Designing a Minibinder for a DUF177 Domain-Containing Protein

A leucine in a short helical stretch, flanked closely by acidic residues, was the most distinctive feature of the site studied here. It belonged to the target, a DUF177 domain-containing protein from Acidobacteriota, and the binder was a three-helix miniprotein of 66 residues.

Target sequence: MIIELANIGPRPKAIDLIVRADDIDLDVDGTELKADVQFSGETVREDGKAHVRGTITAALTIDCTRCLEPIGESIEIAFDDIFVDPADAPSETEIAVDVEALDESIAEDGQVDLINVIREQILLALPEQRFCREDCKGLCPKCGSNRNLIDCKCEENEIDPRWAALKNFR

Starting binder: SPEIQKMIKRIKDIVKERGGLLTLDQAMALLRAAQNILAMATEYDERSQAFKQIRTLQYKISKALQ

The predicted pose of the binder on its target:
Amino acid sequence: MIIELANIGPRPKAIDLIVRADDIDLDVDGTELKADVQFSGETVREDGKAHVRGTITAALTIDCTRCLEPIGESIEIAFDDIFVDPADAPSETEIAVDVEALDESIAEDGQVDLINVIREQILLALPEQRFCREDCKGLCPKCGSNRNLIDCKCEENEIDPRWAALKNFR
Amino acid sequence: SPEIQKMIKRIKDIVKERGGLLTLDQAMALLRAAQNILAMATEYDERSQAFKQIRTLQYKISKALQ
């Protein structure tokens, strides 16, 4: 869905969009959309600035950082971004950067690709780590078993830990 | 994070101090700094701010090299 900056006027225009999960490629290992993504928001020009704002609602699965079991996650992202089509500068030895532009989003060719904006907002909101539970035991490094579900016997044929300190005590 | 917020502000201050006119080397250095900020930031607002700085600098550098 492409929004032309030229069509954003002082009268708010409501946008209600359902983006199919197949149309958003997060490209993050261990993270998948569970359902289509909802966006509810508006475009409006305020004080000469083109705003695209609203709320993104997404349901995801994110693999537990330790045991890789999928965790259901719901995220809700509220954003209000100002979009600008930056003026082209001639190629020179200096590069012109307006300080305000550092806080604004780029609308290349006067266009906002709303589906790509939604994708970017989801990526910015993803947690760096996610655990299925606080005390997740993770995977066995030898056999790959989920230690929360299976008590594998890897390293169990070694000395009983209760006696290891006594055996080496001197 | 107060340290991340200081770095985000520092990029804006540098651009302001130079009157919005950067050499290619200066613009590239600021781009690298913004990329490092994004890599360190964990809060959505800080990540969003750093991302905007990255995209603006990338765009201006790219246009200057055309």

All structures and changes in binding came from computation, not from measurement. Below, residues numbered up to 66 belong to the binder, and higher numbers to the target.

In the starting model, the target's leucine, L102, was surrounded by K12 and V15 from the binder's first helix and Q53, T56 and L57 from its third. The loop after the first helix formed backbone hydrogen bonds with target I95 and V97. The third helix stretched from Y44, beside target L124, to A64, beside target I95. Each step mutated the best design so far, called the reference, and was compared with it.

Step 1. T56W, in the third helix, weakened predicted binding. The threonine had rested against target A101 and L102 and hydrogen-bonded to the A101 backbone. Tryptophan preserved these contacts, reached V84, P86 and I106, and bonded to the E104 backbone, while K60 gained a bond to the A96 backbone. However, Q53 and L57 lost L102, and L22 lost its packing on V97. The large ring probably made its own contacts at the expense of its neighbors' fit, and it was not kept.

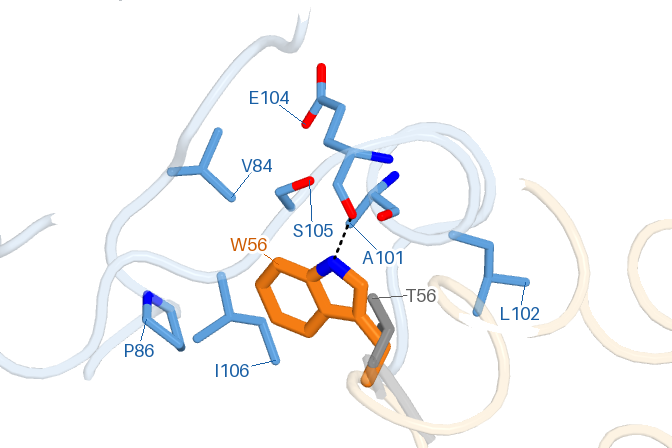
T56W near target P86, A101, L102 and I106, with the old side chain in gray, the new one in orange and target residues in blue. Only one of the repeated predictions is pictured each time, with dashes for its possible hydrogen bonds; the description keeps to bonds found in a majority of the models.

Step 2. The combination of I11L, V15L and L22W underperformed the reference in silico. In the first helix, position 11 lost its faint contact with target L102, and L15 touched only L102 where valine had also reached V97 and V99. In the loop, W22 made the same contacts as leucine. K60 again bonded to the A96 backbone, but K12 and L57 came away from L102, and T56 from A101. The hydrophobic cluster seemed to have loosened, though no single mutation could be blamed.

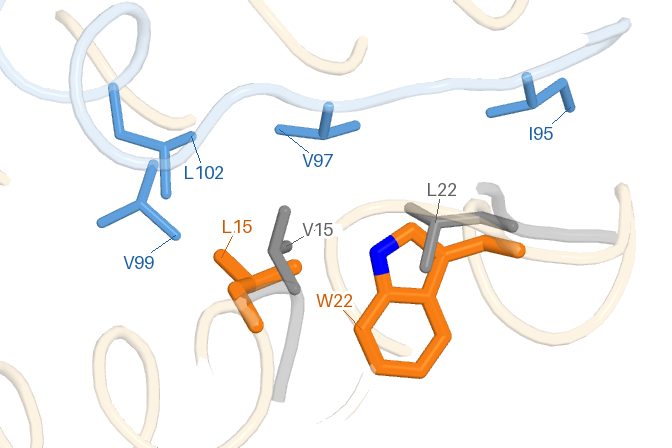
L22W and V15L beside target I95, V97, V99 and L102.

Step 3. With R55K, in the third helix, predicted binding was stronger. Arginine had formed a salt bridge with target E120, whereas lysine only grazed I106. The contacts did not explain the gain, but they suggested that this salt bridge was dispensable. The K55 design became the reference.

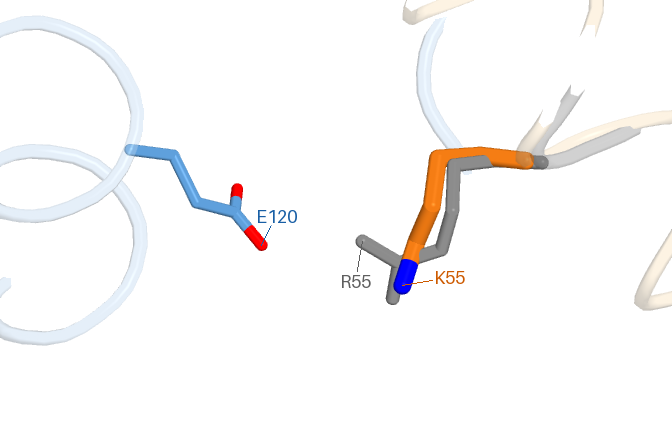
R55K shown with target E120.

Step 4. S48G was expected to hurt binding greatly. The serine, in the third helix, had made only marginal contact with target L124, yet the variant could not be placed on the target with confidence. Glycine favors helices poorly, so it may have destabilized the segment that presented Y44, R47 and F51. Serine stayed.

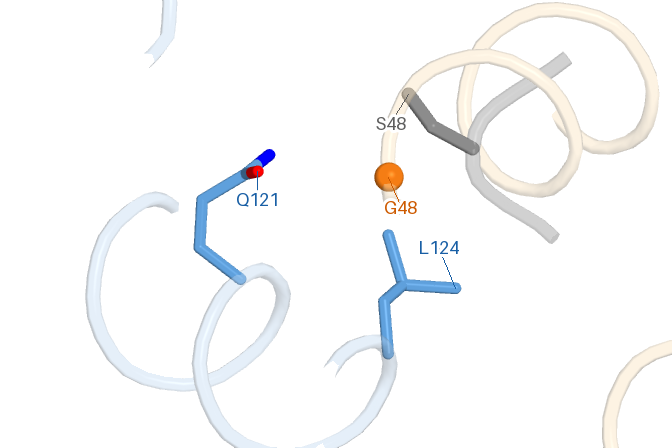
S48G near target Q121 and L124, with the variant laid onto the earlier design's pose.

Step 5. Together, K12V, T23I and K55H made predicted binding much weaker. K12 had lain against target L102 and paired with D103, while T23 in the loop had brushed T93 and I95, and K55 had brushed I106. No reliable complex emerged. Removing the salt bridge was a plausible cause, since valine is short and uncharged, but the mutations were not separated.

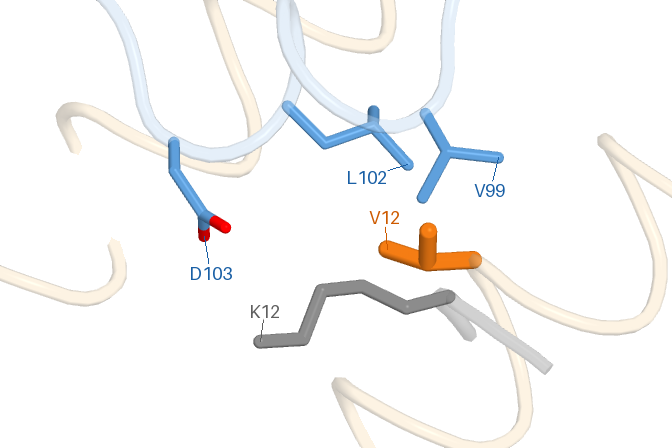
K12V near target V99, L102 and D103, with the variant superimposed on the earlier pose.

Step 6. A variant carrying L21F, R47L and Q53V underperformed by a wide margin in silico. In the loop, F21 held target A96 but lost E94. L47 packed against L124 but, lacking a polar side chain, gave up arginine's hydrogen bond to that residue's backbone. V53 still touched L102, while K12 lost L102 and L22 lost V97. The damage was spread across the interface and could not be traced to one mutation.

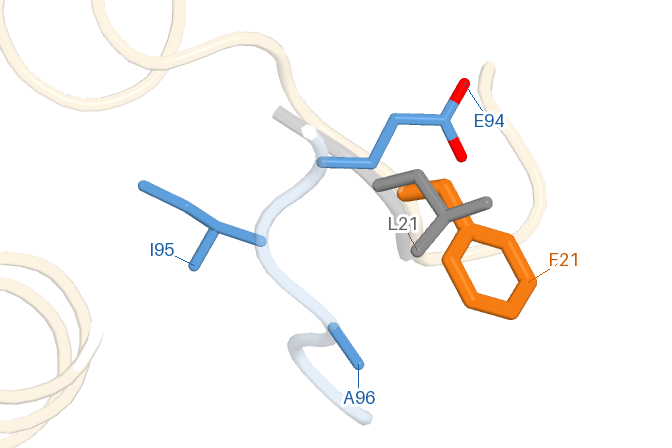
L21F alongside target E94, I95 and A96.

Step 7. V15T, R47K and Y59K were jointly expected to hurt a great deal. V15 had contacted target V97, V99 and L102, R47 had bonded to the L124 backbone, and Y59 had packed against P86, I106 and E108. The variant's placement was too uncertain for new contacts to be read. It put a hydroxyl into a hydrophobic cluster, shortened a hydrogen-bond donor and removed an aromatic ring, any of which could have mattered.

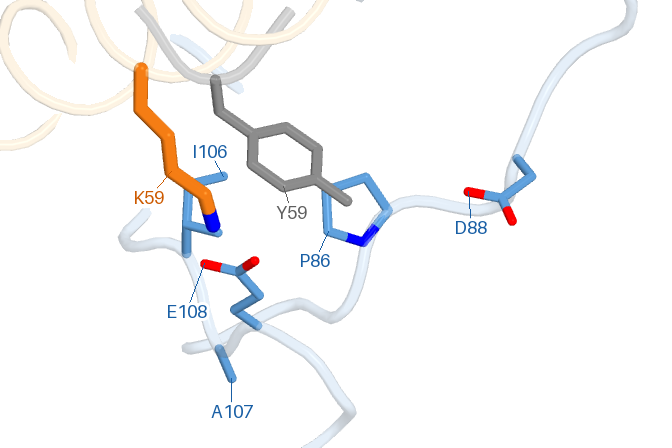
Y59K near target P86, D88, I106 and E108, with the variant overlaid on the earlier pose.

Step 8. Predicted binding was far weaker with L24K, S48E and F51Q. L24, in the second helix, had touched target I95, while F51 had covered E120 and L124, with S48 at the edge of that patch. The model found no dependable binding mode. Two hydrophobic side chains had become polar and a negative charge had arrived near an acidic surface, but their separate costs were unknown.

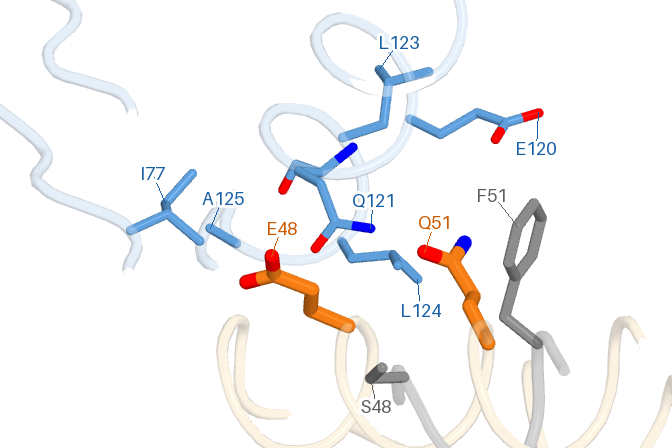
F51Q and S48E near target E120, Q121 and L124, with the variant set onto the earlier pose.

Step 9. Q53L, in the third helix, underperformed in silico. Leucine contacted target L102 just as glutamine had, but neighboring L57 lost its own contact with L102. A more hydrophobic residue might seem a natural partner for a leucine, yet this branched side chain may have crowded the cluster. Glutamine remained in the reference.

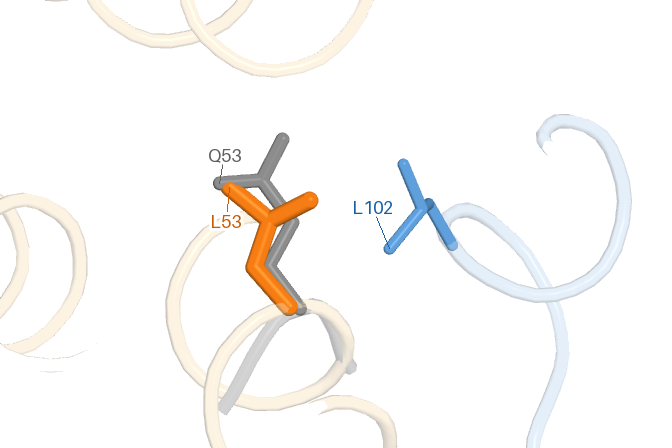
Q53L next to target L102.

Step 10. Combining L22D, T23S and F51Q left predicted binding much weaker, with no trustworthy model of the complex. L22 had bonded to target I95 through its backbone and packed against V97, a poor neighbor for a charged aspartate. T23 had been peripheral, and F51 had covered E120 and L124. F51Q had also appeared in step 8, which cast suspicion on it without isolating its effect.

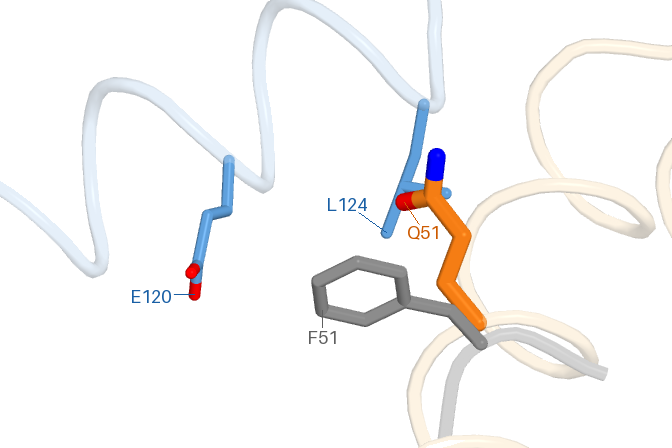
F51Q near target E120 and L124, with the variant placed on the earlier pose.

Step 11. The set L21I, A27L and Q53M outperformed the reference in silico. In the second helix, L27 packed against target I95, which alanine had scarcely reached. M53 maintained the contact with L102, while I21 lost steady contact with E94 and A96. Elsewhere, K12 shifted its packing from L102 to V99, K60 bonded to the A96 backbone, L24 left I95, and Y59 left E108. Better coverage of I95 or a flexible, unbranched methionine beside L102 may have helped, but neither was tested alone. All three mutations were carried forward.

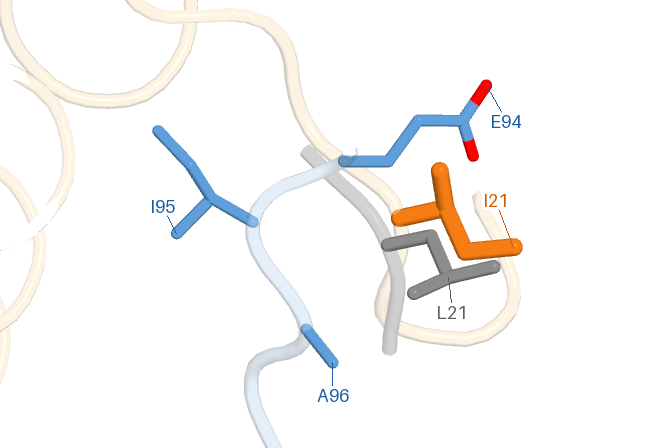
L21I beside target E94, I95 and A96.

Step 12. R18H, in the first helix, made predicted binding much stronger. Neither arginine nor histidine touched the target steadily. Even so, M53 gained a backbone hydrogen bond with target L102, and Y59 bonded to the backbones of A87 and D88, although V15 lost L102. The effect was presumably indirect, perhaps a change in how the binder's helices and loop settled. This design became the reference, and in its model I21 again touched E94 and A96, and Y59 again touched E108.

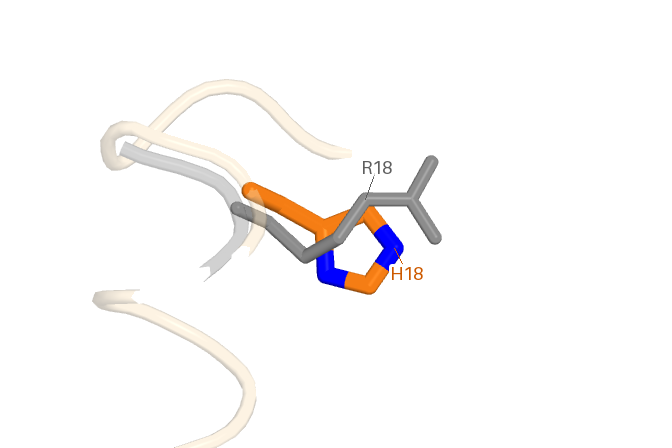
R18H, with no target residue close enough to be drawn.

Step 13. Y44F, early in the third helix, left predicted binding essentially unchanged. Phenylalanine retained tyrosine's packing against target I77, L124 and A125, and replaced the hydrogen bond to Q121 with a packing contact. The ring therefore seemed to suffice without the hydroxyl. With nothing gained, the reference kept tyrosine.

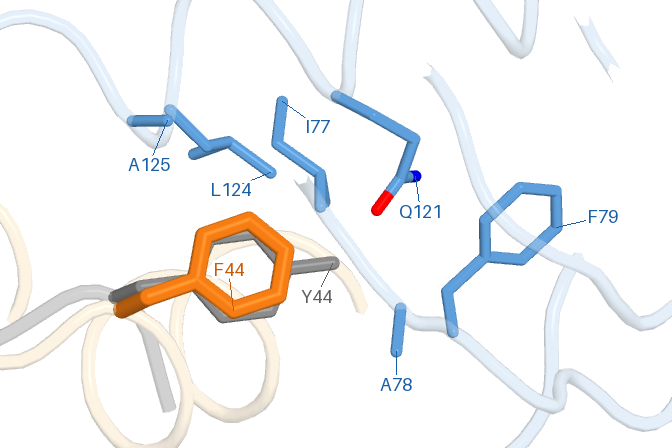
Y44F among target I77, Q121, L124 and A125.

Step 14. Y59L was expected to hurt. Tyrosine had packed against target P86, D88, I106 and E108 and bonded to the A87 and D88 backbones, whereas leucine held only P86 and I106. K60 picked up packing on A96, but I21 lost E94, and L22 lost both V97 and its backbone bond to I95. Hydrophobicity alone apparently could not replace tyrosine's reach and hydrogen bonding, so Y59 stayed.

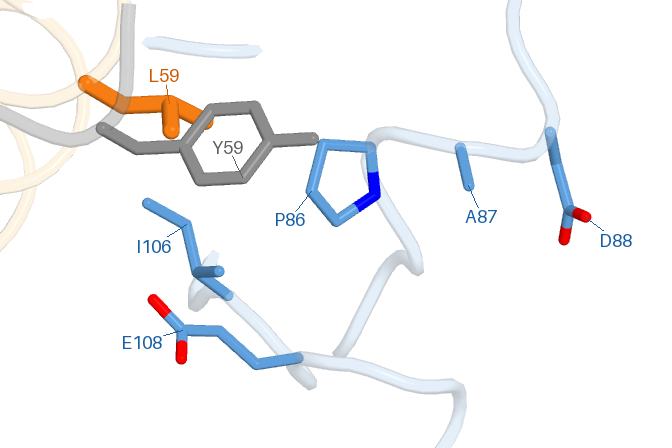
Y59L near target P86, A87, D88, I106 and E108.

Step 15. Predicted binding was weaker with K60F, late in the third helix. Lysine had done two jobs, packing against target I95 and V97 while forming a salt bridge with D88 and a hydrogen bond to the A96 backbone. Phenylalanine kept that hydrophobic packing and added P86, but could make neither polar interaction. Y59 also lost its bonds to the A87 and D88 backbones, and V15 lost V97. The position seemed to need a charged tip as well as a hydrocarbon stem.

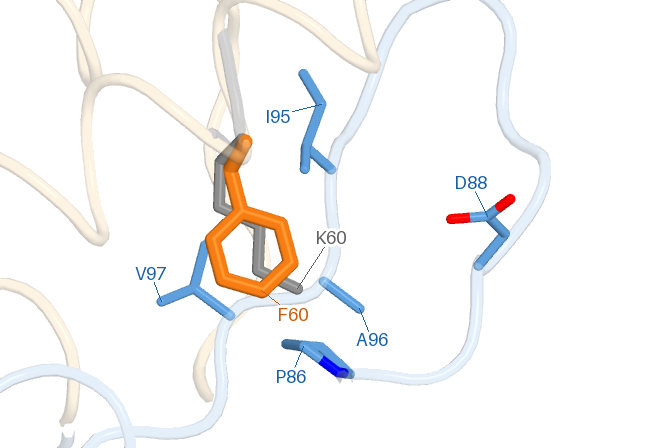
K60F among target P86, D88, I95, A96 and V97.

Step 16. K52E, midway along the third helix, severely underperformed in silico. Lysine had formed a salt bridge with target D81 and lain against D103 and E104. With glutamate, no convincing complex was obtained. Reversing the charge within this acidic cluster most likely turned attraction into repulsion, and K52 was retained.

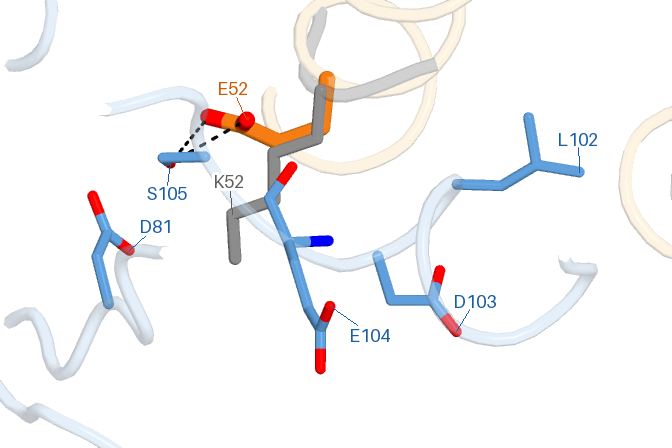
K52E near target D81, D103 and E104, with the variant mapped onto the earlier pose.

Step 17. Y59K, this time alone, made predicted binding far weaker. Lysine still touched target P86 and I106 and formed a salt bridge with E108, but lost tyrosine's interactions with A87 and D88. The binder's loop also loosened, as I21 left E94 and A96 and L22 lost its bond to I95. As with leucine in step 14, removing the tyrosine seemed to unsettle distant contacts, and a new charge pair did not compensate.

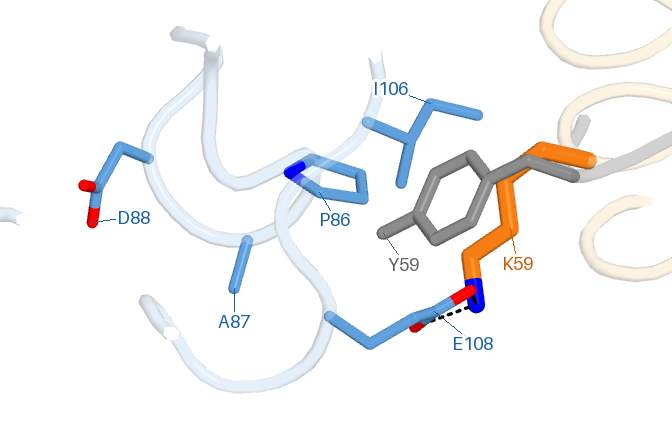
Y59K beside target P86, A87, D88, I106 and E108.

Step 18. T23L, in the loop, was expected neither to help nor to hurt appreciably. Threonine had skimmed target T93 and I95, and leucine added only an equally light touch on E94. The position probably lay too near the rim for extra hydrophobic surface to count, and the reference was unchanged.

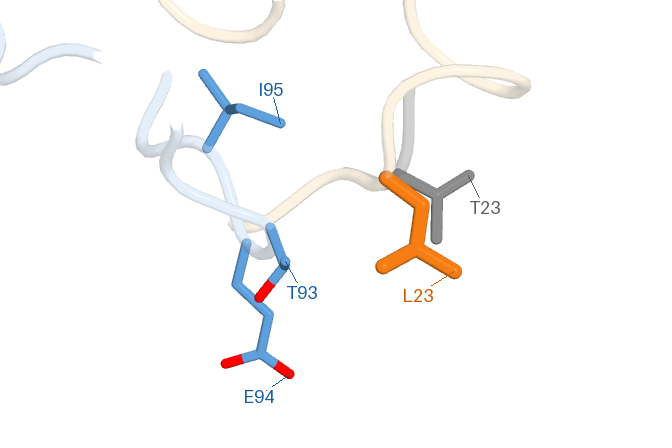
T23L near target T93, E94 and I95.

Step 19. A64H, near the end of the third helix, performed about as well as the reference in silico. Histidine kept alanine's contact with target I95 and added a hydrogen bond to the E92 backbone, but K60 lost its packing on I95. Gain and loss may have canceled, and alanine stayed.

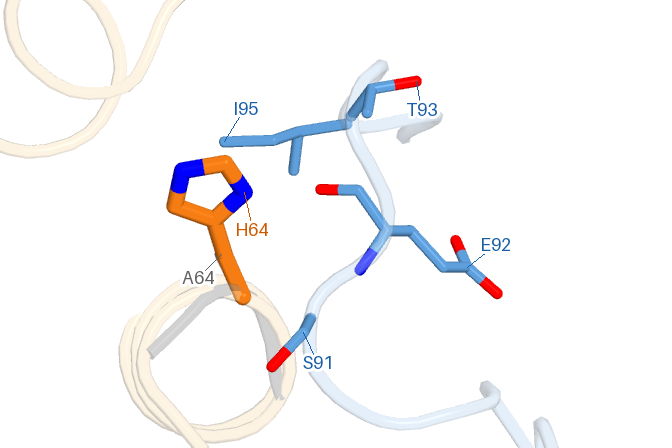
A64H beside target S91, E92, T93 and I95.

The best design overall was the one from step 12. It carried R18H, L21I, A27L, Q53M and R55K, had a confidently modelled interface, and far outperformed the starting binder in silico.

Final binder: SPEIQKMIKRIKDIVKEHGGILTLDQLMALLRAAQNILAMATEYDERSQAFKMIKTLQYKISKALQ

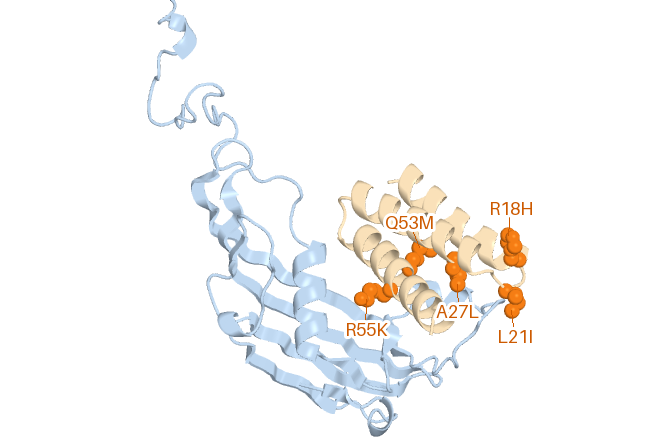
The whole final complex, with the target in pale blue, the binder in pale orange and the side chains that differ from the start as orange spheres.

The predictions favored a close, uncrowded hydrophobic fit along target I95, V97, V99 and L102. The binder supplied it through V15, L22, L27, M53, T56 and L57, while the backbones of G20 and L22 paired with the target's. At the other end, they favored aromatic cover of target L124, with either tyrosine or phenylalanine at 44. F51 and R47 were best left in place, although both were changed only in combinations.

Around the target's acidic residues, the models preferred lysine at 52 for D81 and at 60 for D88, retained K12 opposite D103, and favored tyrosine at 59 for both packing and hydrogen bonding. They also preferred lysine to arginine at 55 and histidine to arginine at 18, for reasons the direct contacts did not reveal, and tolerated the single changes at 23 and 64. They disfavored tryptophan at 56, leucine at 53, glycine at 48, a negative charge at 52, and the replacements tried for Y59 and K60, even when these offered new contacts of their own.